The target was a twin-arginine translocation signal domain-containing protein from Halapricum.

Target sequence: MRRRRFLTGAATGAVVGTAGCIGGEVILTKDEMVPVPPEDGRIFELPSDGDEIEYIARDDRPFSVYVFGSDSALEAYKMYIDEDEETPDDRPSGVDSLSKRTVMLRGSPDELHEASTENKGREPLNVDGTGYLVLDNSNYESDPSANDERLTVQLTLKVVSSTLPI

Starting minibinder: PESIDEVLDRAEEILNRFRREGDSEYSDDMPLWIIRFLRENYGSPDFEYEILKQSPERRRALRRVLEELEQ

The two are predicted to dock like this:
């Protein structure tokens, strides 16, 4: 369903919803090609009222996705990637279940590399306050790479505010 | 002269517009292939020849982006 014109639920009449918005409300949607220069990272702010996240990120080169759960973690990331020399080892890890190195898609004729939430589904965001999703083309926590090329990441991202039915 | 990065920036914007407009030709991996093709071949003497090697679907999708890039 393209955009569904979000203000009209033209296909919703066939569903007998017991509580209406079961499964929450999507409060952020990104579906875009995102450039990421070498040695850089592209940052997306995750709404503070988000409870679940779903993402798929693909490129024809390997990269990493991090989810940081605090401003201080994000700032530590920024400081690390801006350094020309080795930084201290106090850089925070991203949220473990959500931060991933891409894997090559088996059977893809174009040898695409993908990182996603588990089974390309929704996972708990579990961040207190504002979170950050980063598309990383640096050597932050991954093995050193000689990647001197920009990425153009195809990103699908949704953040959901889980609400209980009345 | 326009650098390859500037070409890719414009191509990415064009592809994002096509996807926002709901064009199914650009919904799957076609955008990634187009970006890769441009990165590898744009400005090469063999550019048109490399286009002719592609499937009709890929040639059509790529040429739409090329038309926008030349505007």

All structures and binding effects described here came from computation, not from measurement.

The first variant, E12W+G22K, greatly underperformed the starting design, the initial reference, in silico. In the binder's first helix, E12 had rested against target P35 and T152, hydrogen-bonding to T152 and forming a salt bridge with R150. Binder loop residue G22 had made no lasting contact. The variant could not be placed reliably on the target, perhaps because tryptophan added bulk while removing the charge, though neither swap was isolated.

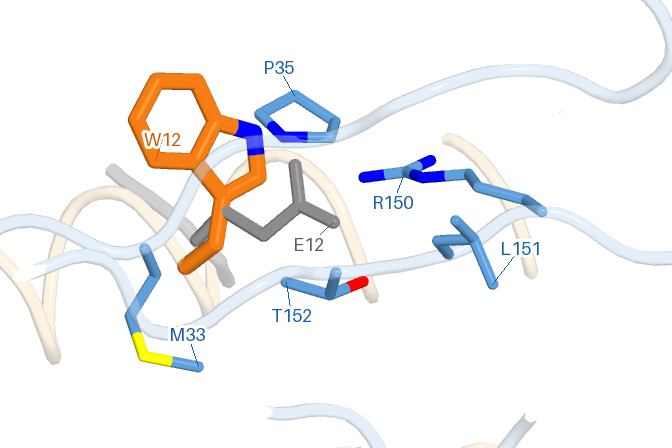
E12W is shown with the old side chain in gray, the new one in orange, and target residues including P35, R150 and T152 in blue. Here and below, any dashes link polar atoms that lie close in one sampled model; only those that persist from model to model count as bonds in the text.

E12I alone was predicted to be strongly deleterious. Isoleucine could supply neither the salt bridge to target R150 nor the hydrogen bond to T152, and no dependable binding mode emerged. In this background, the interface apparently relied on those polar contacts.

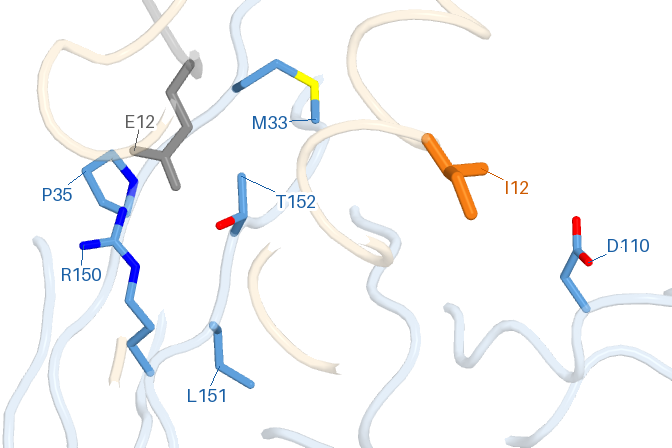
E12I is overlaid on the reference pose near target M33, P35, R150 and T152.

S27E+D28G was predicted to be neutral, and the reference stayed unchanged. Binder loop position 27 only grazed target Q154 with either side chain. Position 28, in the second helix, hydrogen-bonded to Q154 through its backbone, a contact that glycine preserved.

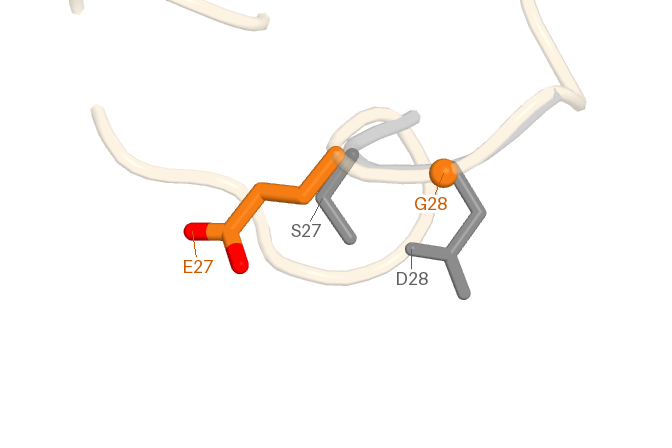
S27E and D28G are shown with no target residue close enough to draw.

For E21D+D28L, the predicted effect was strongly negative. Binder E21, in the first helix, had lacked a stable target partner, and leucine could in principle have kept the backbone bond from position 28 to target Q154. The earlier contacts therefore did not explain why the variant's placement became uncertain.

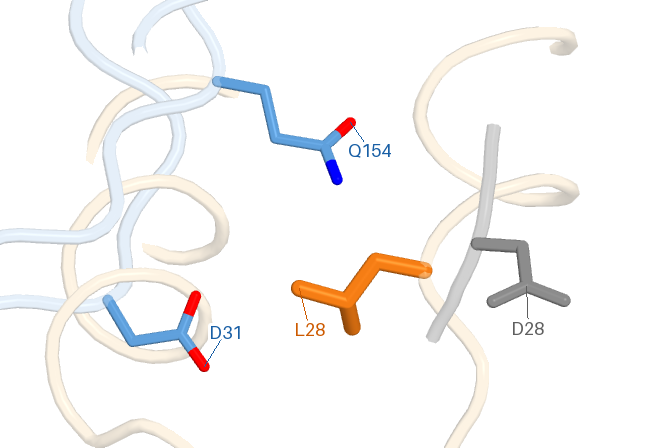
D28L is overlaid on the reference pose near target D31 and Q154.

D29Y+R36K outperformed the reference in silico and replaced it. In the binder's second helix, D29 had paired with the charge of target R58 and touched L112. Tyrosine instead lay against target R58, L105, P109 and L112. Along the same helix, K36 still touched target D60 but lost arginine's salt bridge to it and hydrogen bond to the D110 backbone. Binder R19 also gained contact with target Q154. The ring's broad nonpolar packing may have outweighed the polar losses, but neither swap could be credited separately.

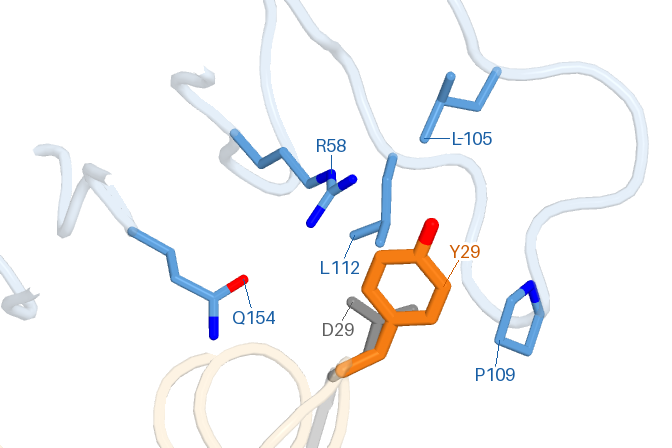
D29Y is shown with target R58, L105, P109 and L112.

Made on this new reference, L8D underperformed by a wide margin in silico. Binder L8, in the first helix, had leaned against target R150. Although aspartate offered a complementary charge, no convincing complex resulted, suggesting that leucine's nonpolar packing or its support of the helix mattered more.

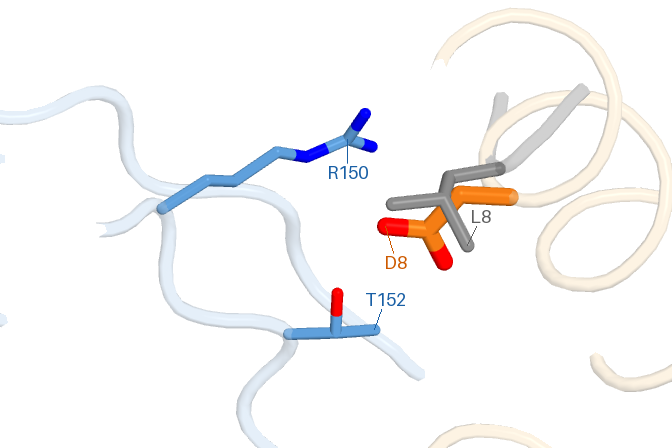
L8D is shown beside target R150 and T152.

N16Q+K36R had a large negative predicted effect. In the binder's first helix, N16 had contacted target E32 and M33 and hydrogen-bonded to the M33 backbone. The longer glutamine kept that bond and added one to the target D31 backbone, but stopped packing against M33. The restored R36 touched target D60 and engaged D110 through a salt bridge and a backbone hydrogen bond. Meanwhile, binder L32 lost target M33 while gaining D59, and binder Y29 lost target P109. The added polar bonds seemingly could not offset poorer packing around M33.

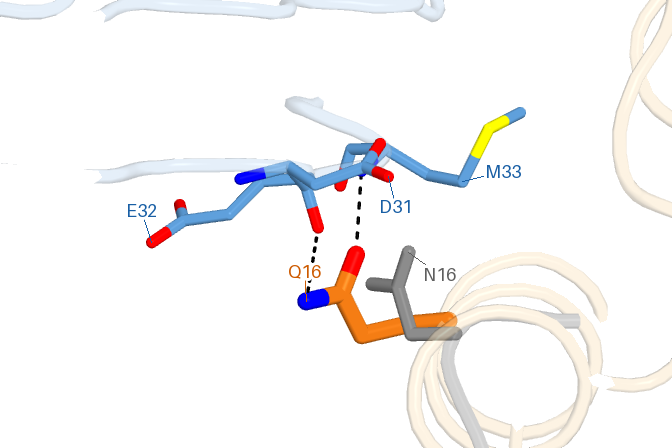
N16Q is shown alongside target D31, E32 and M33.

L8K+K36Y was predicted to be highly deleterious. The swaps replaced the binder side chains lying against target R150 and D60, respectively, and left no trustworthy pose. Lysine might have been repelled by R150, while tyrosine removed a positive charge near D60, so either could have contributed.

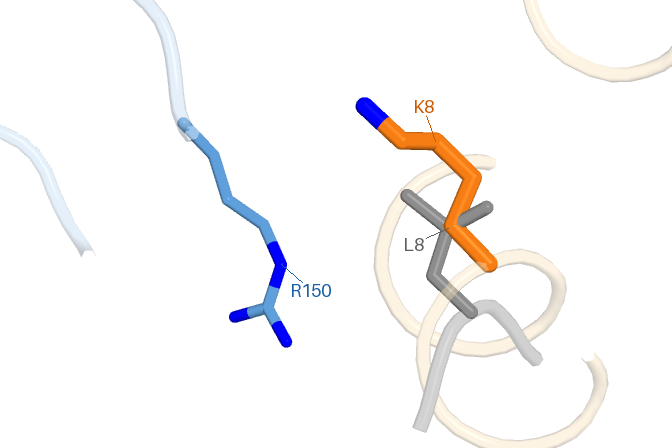
L8K is shown next to target R150.

With R39N, the binder underperformed severely in silico. R39, in its second helix, had formed salt bridges with target D60 and E149, despite lying against the like-charged R61. The variant had no well-defined placement, plausibly because a short, neutral asparagine could not hold this acidic patch.

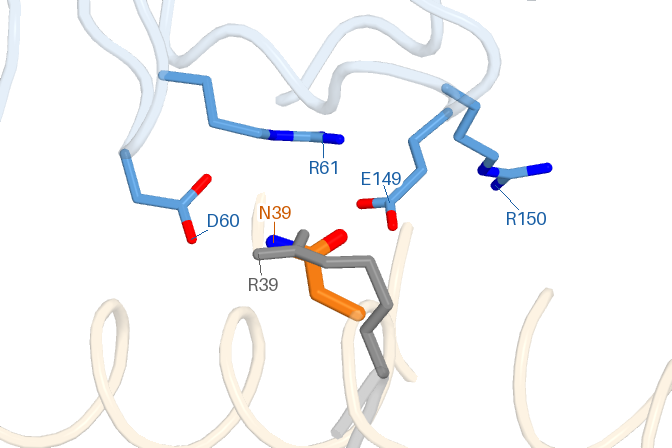
R39N is overlaid on the reference pose near target D60, R61 and E149.

The predicted effect of D5E+E12F was sharply negative. Both first-helix residues had formed salt bridges with target R150. D5E retained the charge on a longer side chain, whereas E12F exchanged it for a large ring. As with tryptophan, the ring may have fitted poorly beside target P35 and T152, but the modelled complex was too uncertain to tell.

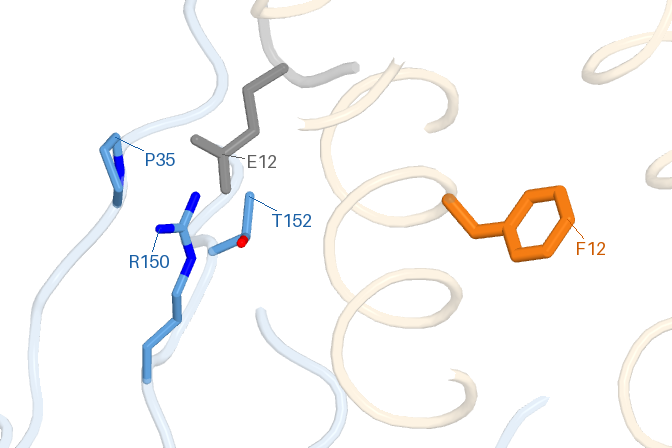
E12F is overlaid on the reference pose near target P35, R150 and T152.

P31N was predicted to be beneficial and joined D29Y+R36K in the reference. Proline, in the binder's second helix, had touched target M33. Asparagine kept that contact and added a hydrogen bond to target Q154, a likely source of the gain. Nearby, binder D28 traded its backbone bond to Q154 for packing against it and a salt bridge with target R58. Binder L15 reached target M33, while binder R19 and Y29 lost contact with target Q154 and P109, respectively.

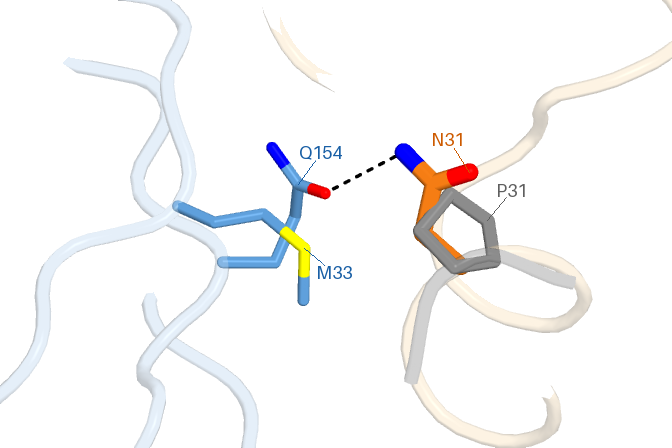
P31N is shown with target M33 and Q154.

In silico, R19V+R39Y heavily underperformed the updated reference. Binder R19, in the first helix, had paired with target D31, and binder R39 with target D60. Neither replacement could form a salt bridge, which probably explained the lack of a credible pose, although their separate costs were unresolved.

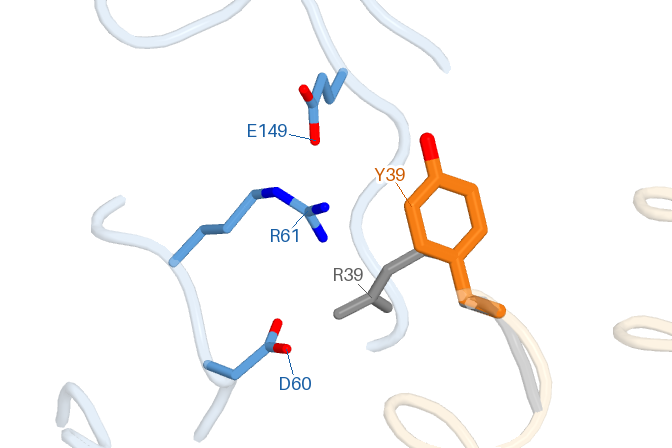
R39Y is overlaid on the reference pose near target D60, R61 and E149.

E12I+W33F had a positive predicted effect, and both swaps were carried forward. Binder I12 gave up glutamate's bonds to target R150 and T152 and nestled against M33, P35 and T152, a largely nonpolar surface suited to a branched hydrocarbon. Position 33, in the second helix, only brushed target D110 before and after. Binder L15 lost target M33, and binder R39 no longer sat close to target R61. Since E12I had been strongly deleterious in the starting design, its effect appeared to depend on W33F, on the swaps adopted in between, or on both.

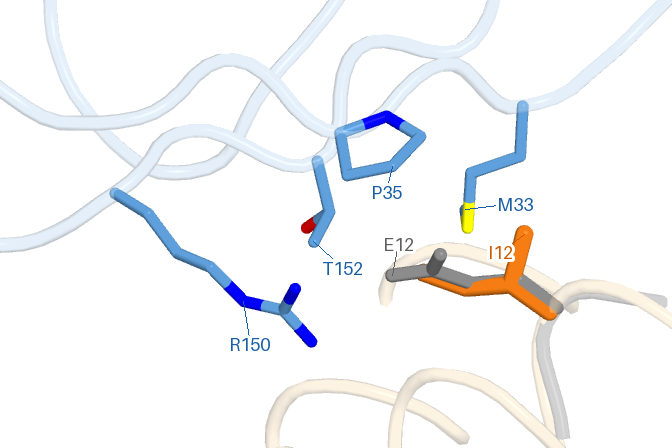
E12I is shown among target M33, P35, R150 and T152.

I12E+R39N was predicted to be very deleterious. Binder E12 recovered its bonds to target R150 and T152 but lacked isoleucine's contact with M33. N39 lost the salt bridge to target D60 and found no stable partner. The binder shifted, and its Y29 left target R58. The earlier result for R39N alone suggested that this swap bore much of the cost.

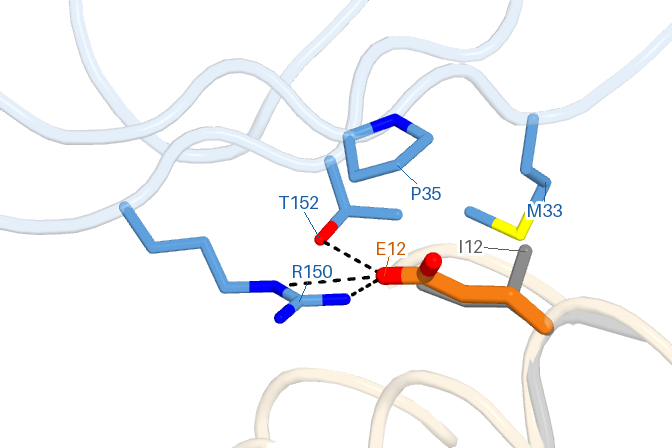
I12E is shown among target M33, P35, R150 and T152.

D28E underperformed the reference in silico. Binder E28 still touched target Q154, but lost aspartate's salt bridge to target R58 and approached the negatively charged target D31. Binder K36 gained packing with target D60, and binder L32 lost target D59. One extra methylene seemed to have exchanged attraction for repulsion.

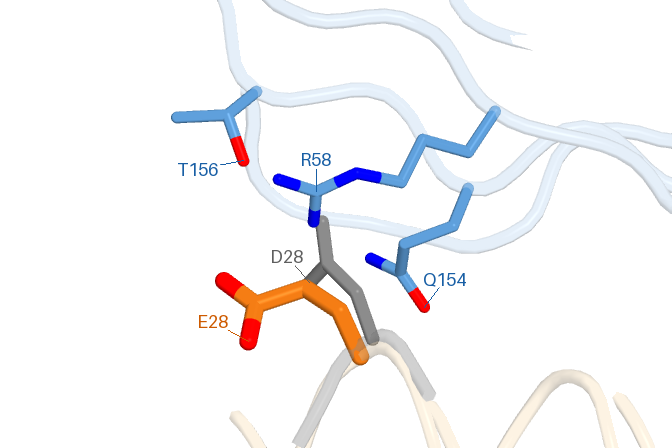
D28E is shown with target R58, Q154 and T156.

For N16Y+K36T, the predicted effect was large and negative. Binder N16 had fitted against target E32 and M33 and bonded to the M33 backbone, whereas binder K36 had only skimmed target D60 and D110. No reliable complex was obtained. Replacing the small amide with a bulky ring was the likelier cause, although threonine could also have weakened the second helix.

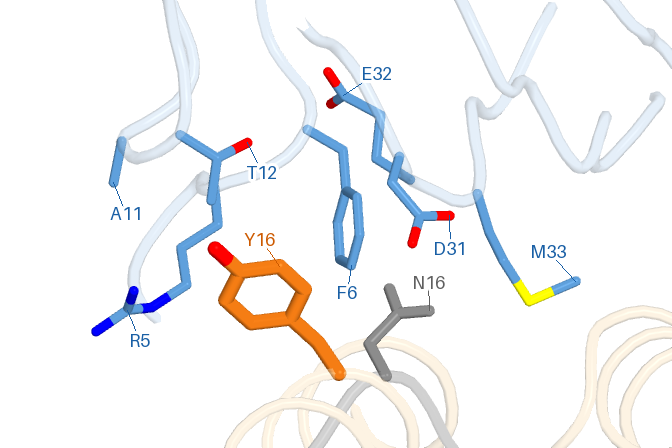
N16Y is shown with target residues including D31, E32 and M33.

The best design overall carried E12I+D29Y+P31N+W33F+R36K. It far outperformed the starting design in silico, and its interface was predicted with confidence.

Final minibinder: PESIDEVLDRAIEILNRFRREGDSEYSDYMNLFIIKFLRENYGSPDFEYEILKQSPERRRALRRVLEELEQ

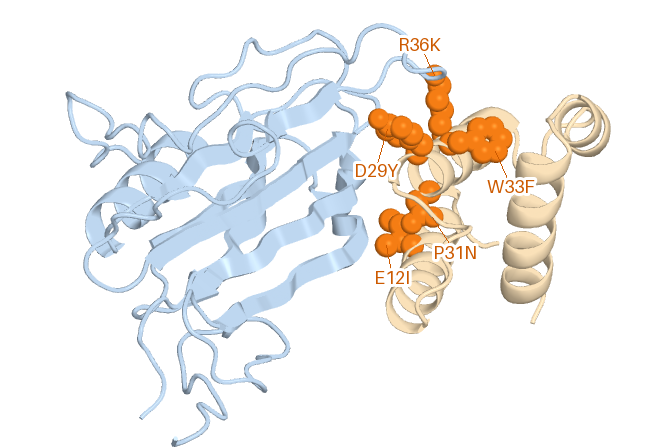
The final complex is shown with the target in pale blue, the binder in pale orange, and side chains that differ from the start as orange spheres.

Against this target, the predictions favored nonpolar packing around its M33, supplied by binder I12, L32 and I35, and an aromatic Y29 against target R58, L105 and L112. Isoleucine at binder position 12 was favored only alongside the other adopted swaps. Short amides suited the hydrogen-bonding sites, with binder N16 meeting the target M33 backbone and binder N31 meeting target Q154. Complementary charges completed the interface: binder D9 and D28 paired with target R150 and R58, while binder R19, R39 and R58 paired with target D31, D60 and D110, respectively.

The predictions disfavored aspartate in place of binder L8, asparagine in place of R39, and lengthening D28 to glutamate. Variants with aromatic rings at binder position 12, larger side chains at 16, lysine at 8, valine at 19 or leucine at 28 also fared much worse, although each of those swaps was seen only together with another.